# Minibinder variants against a Campylobacter concisus beta-lactamase

The target is a protein annotated as a beta-lactamase from Campylobacter concisus, possibly a single domain of it. The site is a mostly helical surface rich in lysine and arginine, interspersed with aromatic and aliphatic side chains.

Target sequence: MFKNFILTAVAILFISGCGRAEKIARIEQKCANNEAVWCLKLGKTYARRDINKGVMYYQKACDLGDKRGCYRLAVLLNSKSINSKKDNETIVKSLTKSCDLGTPKACFELGEYYEDDPKMQSKANELFAKSCEQRFGLACYKLADFYGEKNDAATQKSYLELACKYRYKVACEEVAEDKK

Starting minibinder, 70 residues: MLTKEETEKLIEILSKPGKPTQEEKDILYALYDKAGQNDDIQDLIFFRLALGKPNPAAEEEVEIALLKAA

Predicted starting complex, target first:
Amino acid sequence: MFKNFILTAVAILFISGCGRAEKIARIEQKCANNEAVWCLKLGKTYARRDINKGVMYYQKACDLGDKRGCYRLAVLLNSKSINSKKDNETIVKSLTKSCDLGTPKACFELGEYYEDDPKMQSKANELFAKSCEQRFGLACYKLADFYGEKNDAATQKSYLELACKYRYKVACEEVAEDKK
Amino acid sequence: MLTKEETEKLIEILSKPGKPTQEEKDILYALYDKAGQNDDIQDLIFFRLALGKPNPAAEEEVEIALLKAA
């Protein structure tokens, strides 16, 4: 099926592949020269094709201080069927760095990680609050749920209003029902 | 560039409770490839596949991502 097509395609890919290989090599050189945006691009390129290369380049982008690289590293590692103890430590470390660099969704995901352990609920709420302060409406809604369970209706209502303000549609519906 | 039908299907799968079925994953992979240069759409699909969690803000995030690309 591919024999004659492969010979023709290899000739075409070889000509394009020389130019493409040189372009990829230049991007790799820019990443090696500590330009985080190019490391981020390489991480995206490899994430579906070669997960180990995707992780490597996202790790480099994260080490260079790119918050998107840190977040994407954590998501890519978390997508693996089996994570080592080192992978799990890297997930937490990279989410923490991305959260600190101002990725509100990273703060939210880290909060959900700690929420799985009831003993860590206070830390989860700190991370949800940080995410909510950065205008991630779902994180505000998580805090509203927590204070609702604590029978603190005033604090719950404040967080529902913030969640709606930050475009979490479910919270807007609940705010509207309360006014009825 | 996603069609209106593809966009609606994307929002449905992103927001649906539970983990995606294999059929839904196959649809998400096809939409990922078709999204091409739209990094925000590709990230939303990747997060759904990687985390297995529904995105309760899927409609809003997809709409914002498409407006930014316009």

All structures and outcomes are computed rather than measured, with each change in binding reflecting how a predictive model rates that variant's interface. Mutations are always in the binder, and each variant is compared with the parent sequence, the best design up to that point.

1. F47M changes helix 3 of the starting design, which has no reliable placement on the target and so no known contacts. If we introduce F47M, what we see is steady predicted binding. The placement stays uncertain, so exchanging an aromatic ring for a flexible hydrophobic chain seems to do little, and the parent sequence stands.

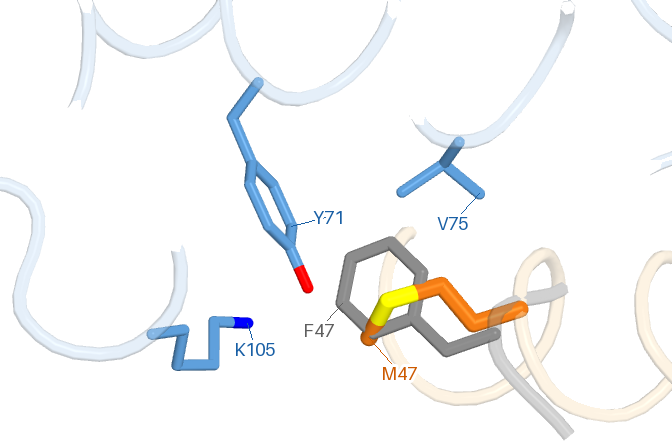
F47M near target Y71, V75 and K105, with the old side chain in gray, the new one in orange and target residues in blue. Throughout, dashed lines are the polar contacts of just the one model drawn; only those that persist from model to model count as bonds in the text.

2. D39E+L51Y lengthens an acid and replaces a leucine with an aromatic residue, both in helix 3 and without assignable contacts. What the pair does is reduce predicted binding, and it is dropped. The variant also lacks a dependable pose, so contacts cannot explain the loss.

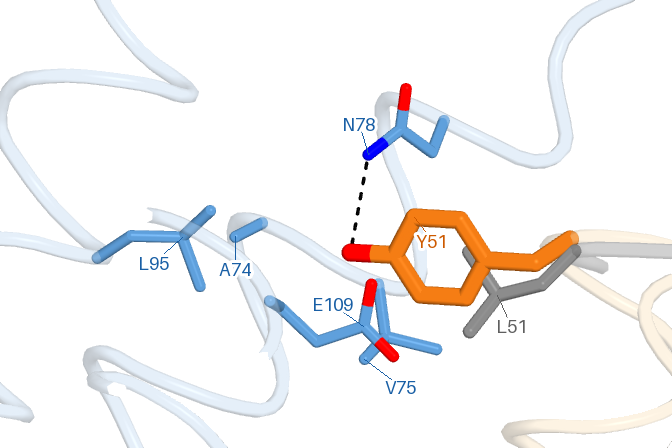
L51Y near target A74, V75, N78, L95 and E109.

3. Consider K53Y+E59Y, which puts tyrosines in place of a loop lysine and a helix 4 glutamate whose partners are likewise undefined. It hurts predicted binding and is not kept. The complex remains unresolved, leaving the cause open.

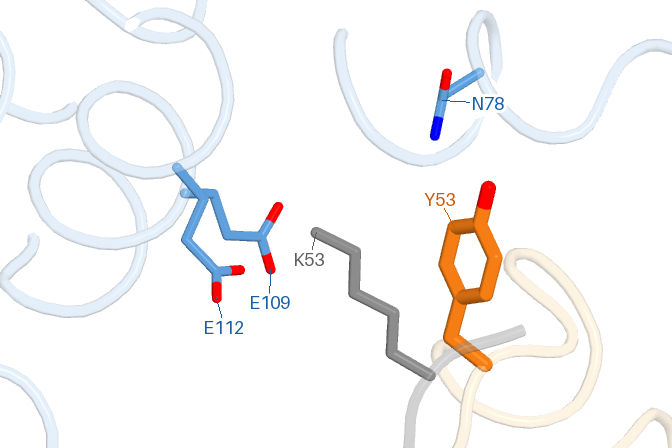
K53Y near target N78, E109 and E112.

4. F47P returns to the helix 3 phenylalanine, which has no established contacts. Applied to this binder, it yields a far tighter predicted complex and becomes the parent sequence. The binder now has a defined pose, with P47 resting against target V75. Since methionine brings no such gain, proline's compact ring or its restraint on the backbone probably helps seat the helix.

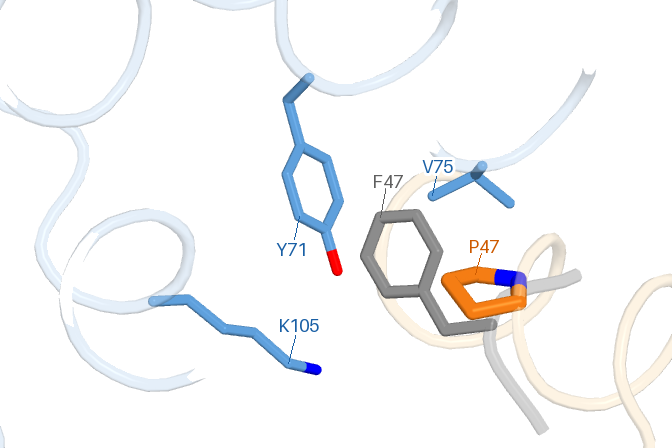
F47P near target Y71, V75 and K105.

5. G36E replaces a loop glycine that only grazes target K44. This mutation greatly strengthens predicted binding and is carried forward. E36 also only grazes K44, so direct contacts do not explain the gain. Longer-range attraction between the new acid and the basic surface is one possibility.

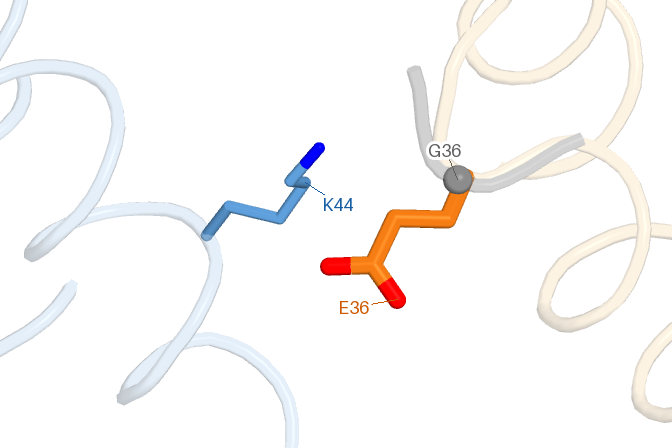
G36E beside target K44.

6. P47K+E63K replaces the proline against target V75 and a helix 4 glutamate that forms a salt bridge with target K169. With these lysines we see far looser predicted binding, and the parent sequence stands. K47 still meets V75, hydrogen bonds to target Y71 and pairs with target E109, but K63 has no lasting partner. Binder D39 loses its bridge to target R72, while binder E59 and E60 lose packing against target K169 and Y168. Added positive charge may unsettle the interface enough to outweigh the local gains.

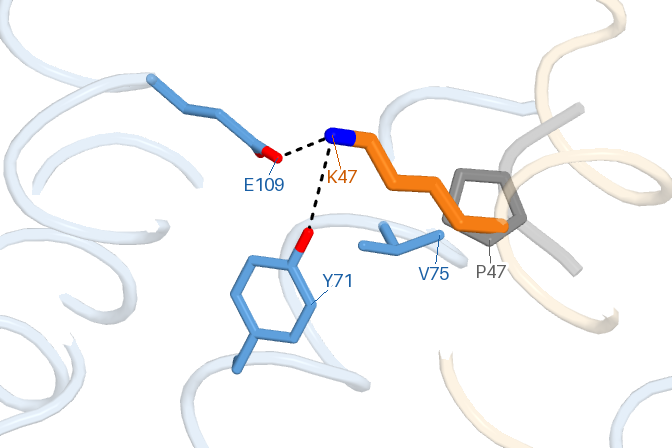
P47K with target Y71, V75 and E109.

7. D43T+E63D alters D43 in helix 3, which lies against target R68 and bridges to both R68 and R72, and shortens the acid paired with target K169. What this does is sharply reduce predicted binding, so neither mutation is kept. The binder can no longer be placed reliably. Lost charge at 43, shorter reach at 63, or both could be responsible.

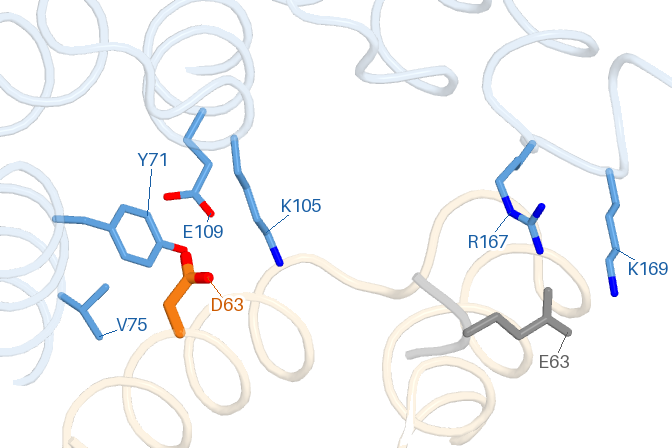
E63D, with the variant laid onto the earlier design's pose, shown with target Y71, V75, K105, E109, R167 and K169.

8. Consider D33Q+E59Q, which neutralizes a helix 2 acid paired with target R48 and a helix 4 acid that lies along and pairs with target K169. It badly hurts predicted binding and is discarded. Q33 has no persistent contact, and Q59 merely brushes K169. Binder P47 gains packing with target Y71, while binder E61 loses packing with target K105. The amides probably cannot replace the charge pairing, though the two effects are not separated.

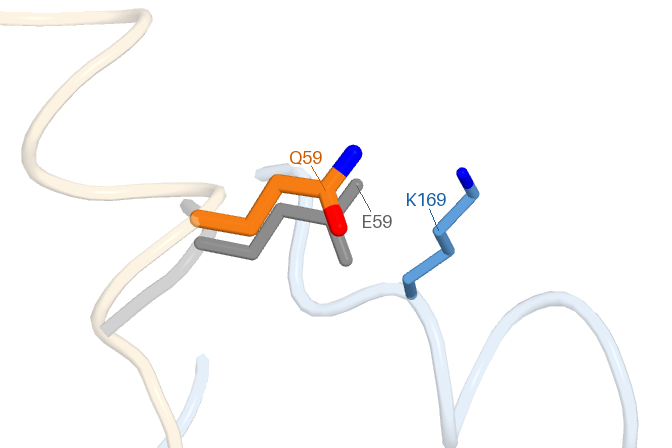
E59Q beside target K169.

9. A57S+E59P changes a loop alanine nestled against target L138 and Y168, along with the same glutamate paired with target K169. It yields a binder predicted to be about equivalent to the parent sequence, which is retained. S57 lightly touches target F136, L138 and Y168, and P59 sits against K169 without a salt bridge. That bridge thus appears dispensable here, hinting that D33Q matters more in the previous variant, although proline may compensate in ways glutamine cannot.

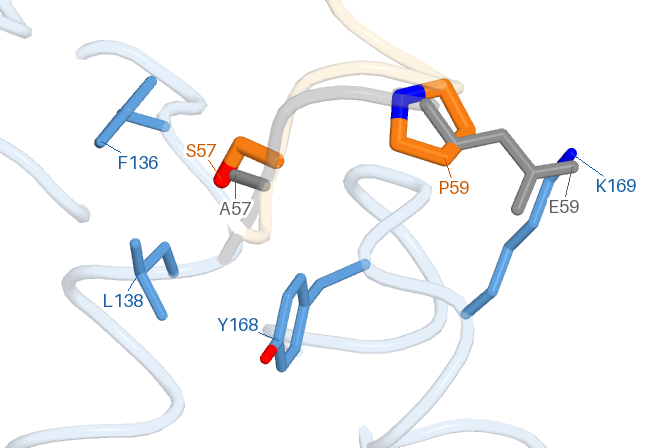
A57S+E59P with target F136, L138, Y168 and K169.

10. D39W replaces a helix 3 aspartate that bridges to target K44 and R72 and meets target R68 through packing and a backbone hydrogen bond. This mutation greatly weakens predicted binding and is dropped. W39 lies against target L40, K41, K44 and R72, but the polar links are gone. Binder D43 also loses its bridge to R68, and binder E60 its packing with target Y168. A bulky neutral ring seems a poor substitute for a small acid in this basic cluster.

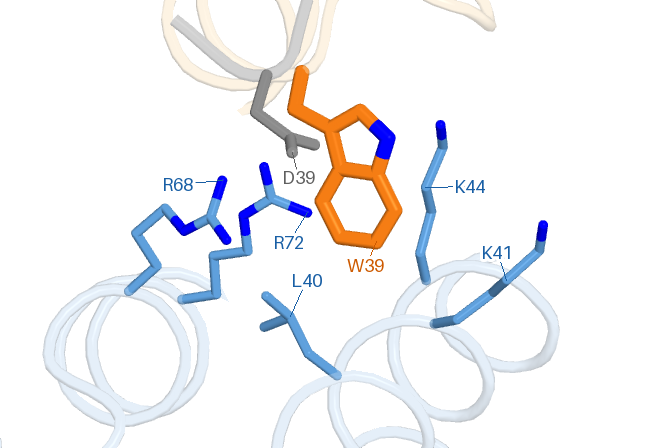
D39W with target L40, K41, K44, R68 and R72.

11. P56D+L67E replaces a loop proline resting on target L138 and a helix 4 leucine that just reaches target R167. If we introduce both, we see tighter predicted binding, and the variant becomes the parent sequence. D56 only skims target L138 and Y168, while E67 forms a salt bridge with R167. That bridge is a plausible source of the gain, but neither mutation is tested alone.

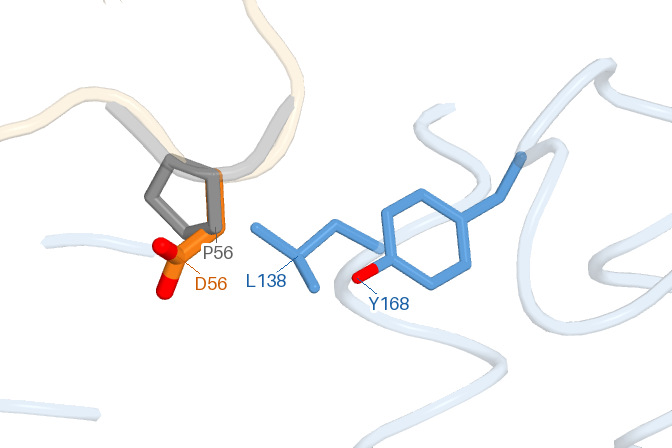
P56D with target L138 and Y168.

12. Y29E changes a helix 2 tyrosine that leans on target R48. What it does is leave predicted binding about as it was, so Y29 stays. E29 makes only glancing contact with R48. Binder F46 gains packing against that arginine, while binder D43 loses packing against target R68. These shifts may cancel, and an acid near an arginine evidently need not form a salt bridge.

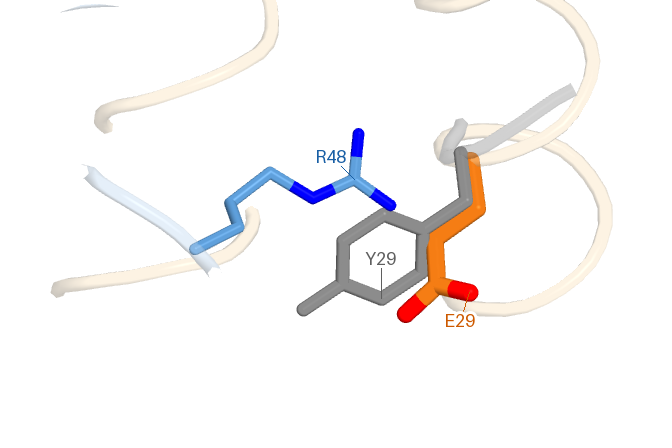
Y29E beside target R48.

13. Consider L44N+E61R, where L44 in helix 3 brushes target K105, and E61 in helix 4 pairs with K105 and lies against both it and target F136. The combination severely hurts predicted binding and is not kept. No dependable pose remains. Charge reversal beside K105 is a likely cause, though a polar residue at 44 could also disturb the binder's fold.

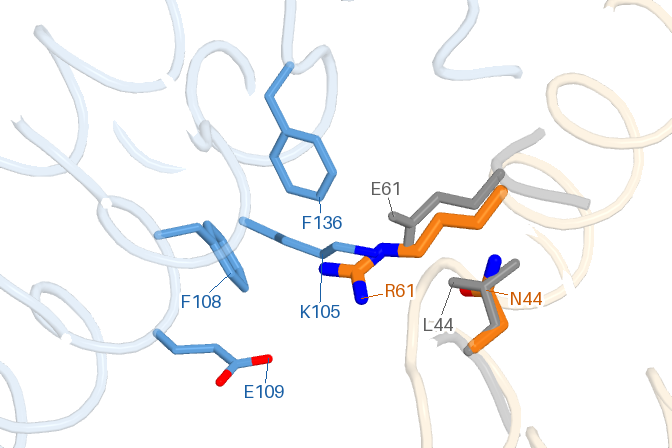
L44N+E61R with target K105, F108, E109 and F136.

14. A57L+I64H enlarges the loop alanine against target L138 and Y168 and replaces a helix 4 isoleucine lying along target R167. It yields a far looser predicted binder, and the parent sequence stands. The variant cannot be placed with confidence. Leucine may crowd a spot that accepts alanine or serine, or histidine may suit the arginine less well than isoleucine does.

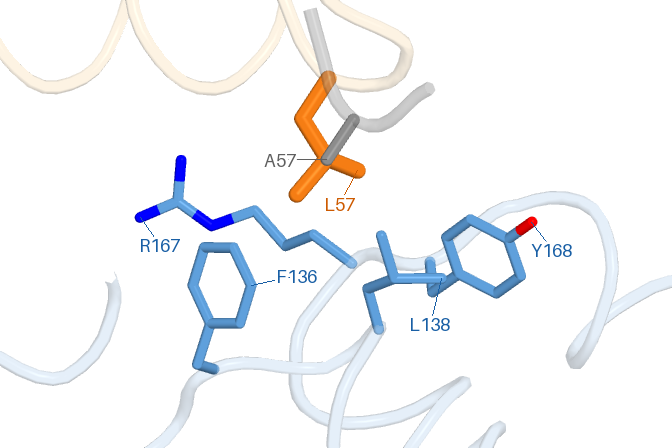
A57L with target F136, L138, R167 and Y168.

15. E61G removes the helix 4 side chain that bridges to target K105 and rests against it and target F136. This mutation greatly weakens predicted binding and is discarded. G61 makes no sustained contact, although binder L51 gains packing with target V75. As with the variant containing E61R, losing the glutamate's interactions is a likely cause, and glycine may also loosen the helix.

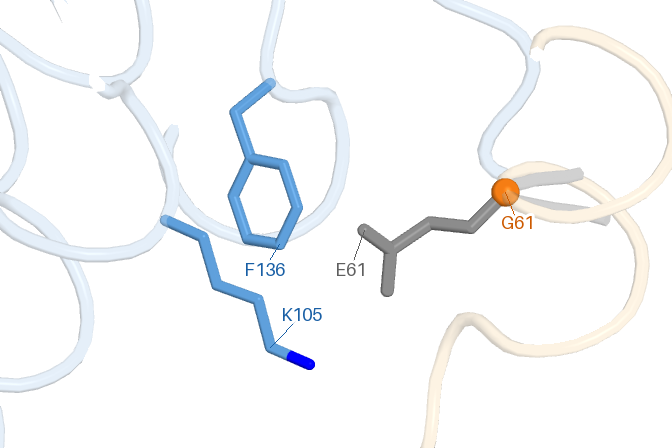
E61G with target K105 and F136.

The best design overall is variant 11, which carries G36E+F47P+P56D+L67E. It has a confidently modelled interface and is predicted to bind far better than the start.

Final sequence: MLTKEETEKLIEILSKPGKPTQEEKDILYALYDKAEQNDDIQDLIFPRLALGKPNDAAEEEVEIALEKAA

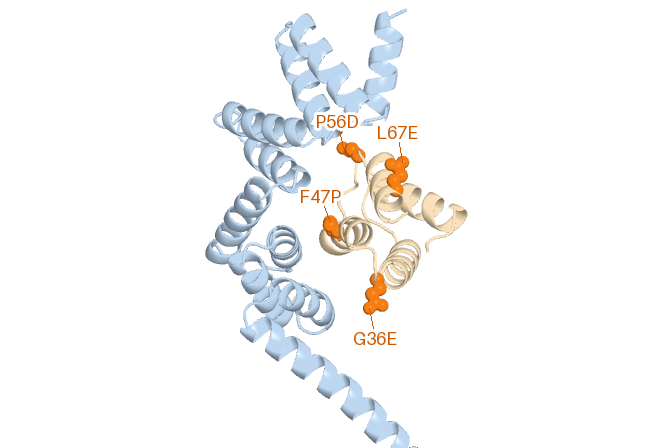
The whole final complex, with the target in pale blue, the binder in pale orange and side chains that differ from the start as orange spheres.

The predictions favor a binder that meets this basic surface with well-placed acids. Binder D39, between target K44 and R72, and binder E61, against target K105 and F136, have the clearest support from single mutations, along with glutamate at loop position 36. Paired mutations suggest value in binder D33 facing target R48, D43 facing target R68 and R72, and E63 and E67, which both pair with target R167 in the final model. Binder positions 29 and 59 appear more tolerant.

At the nonpolar contacts, the predictions favor proline at binder position 47 against target V75 and, less certainly, a small residue at 57 against target L138 and Y168 and isoleucine at 64 along target R167. They argue against neutralizing or reversing the central acids, adding positive charge near the target's lysines and arginines, and trading salt bridges for bulk.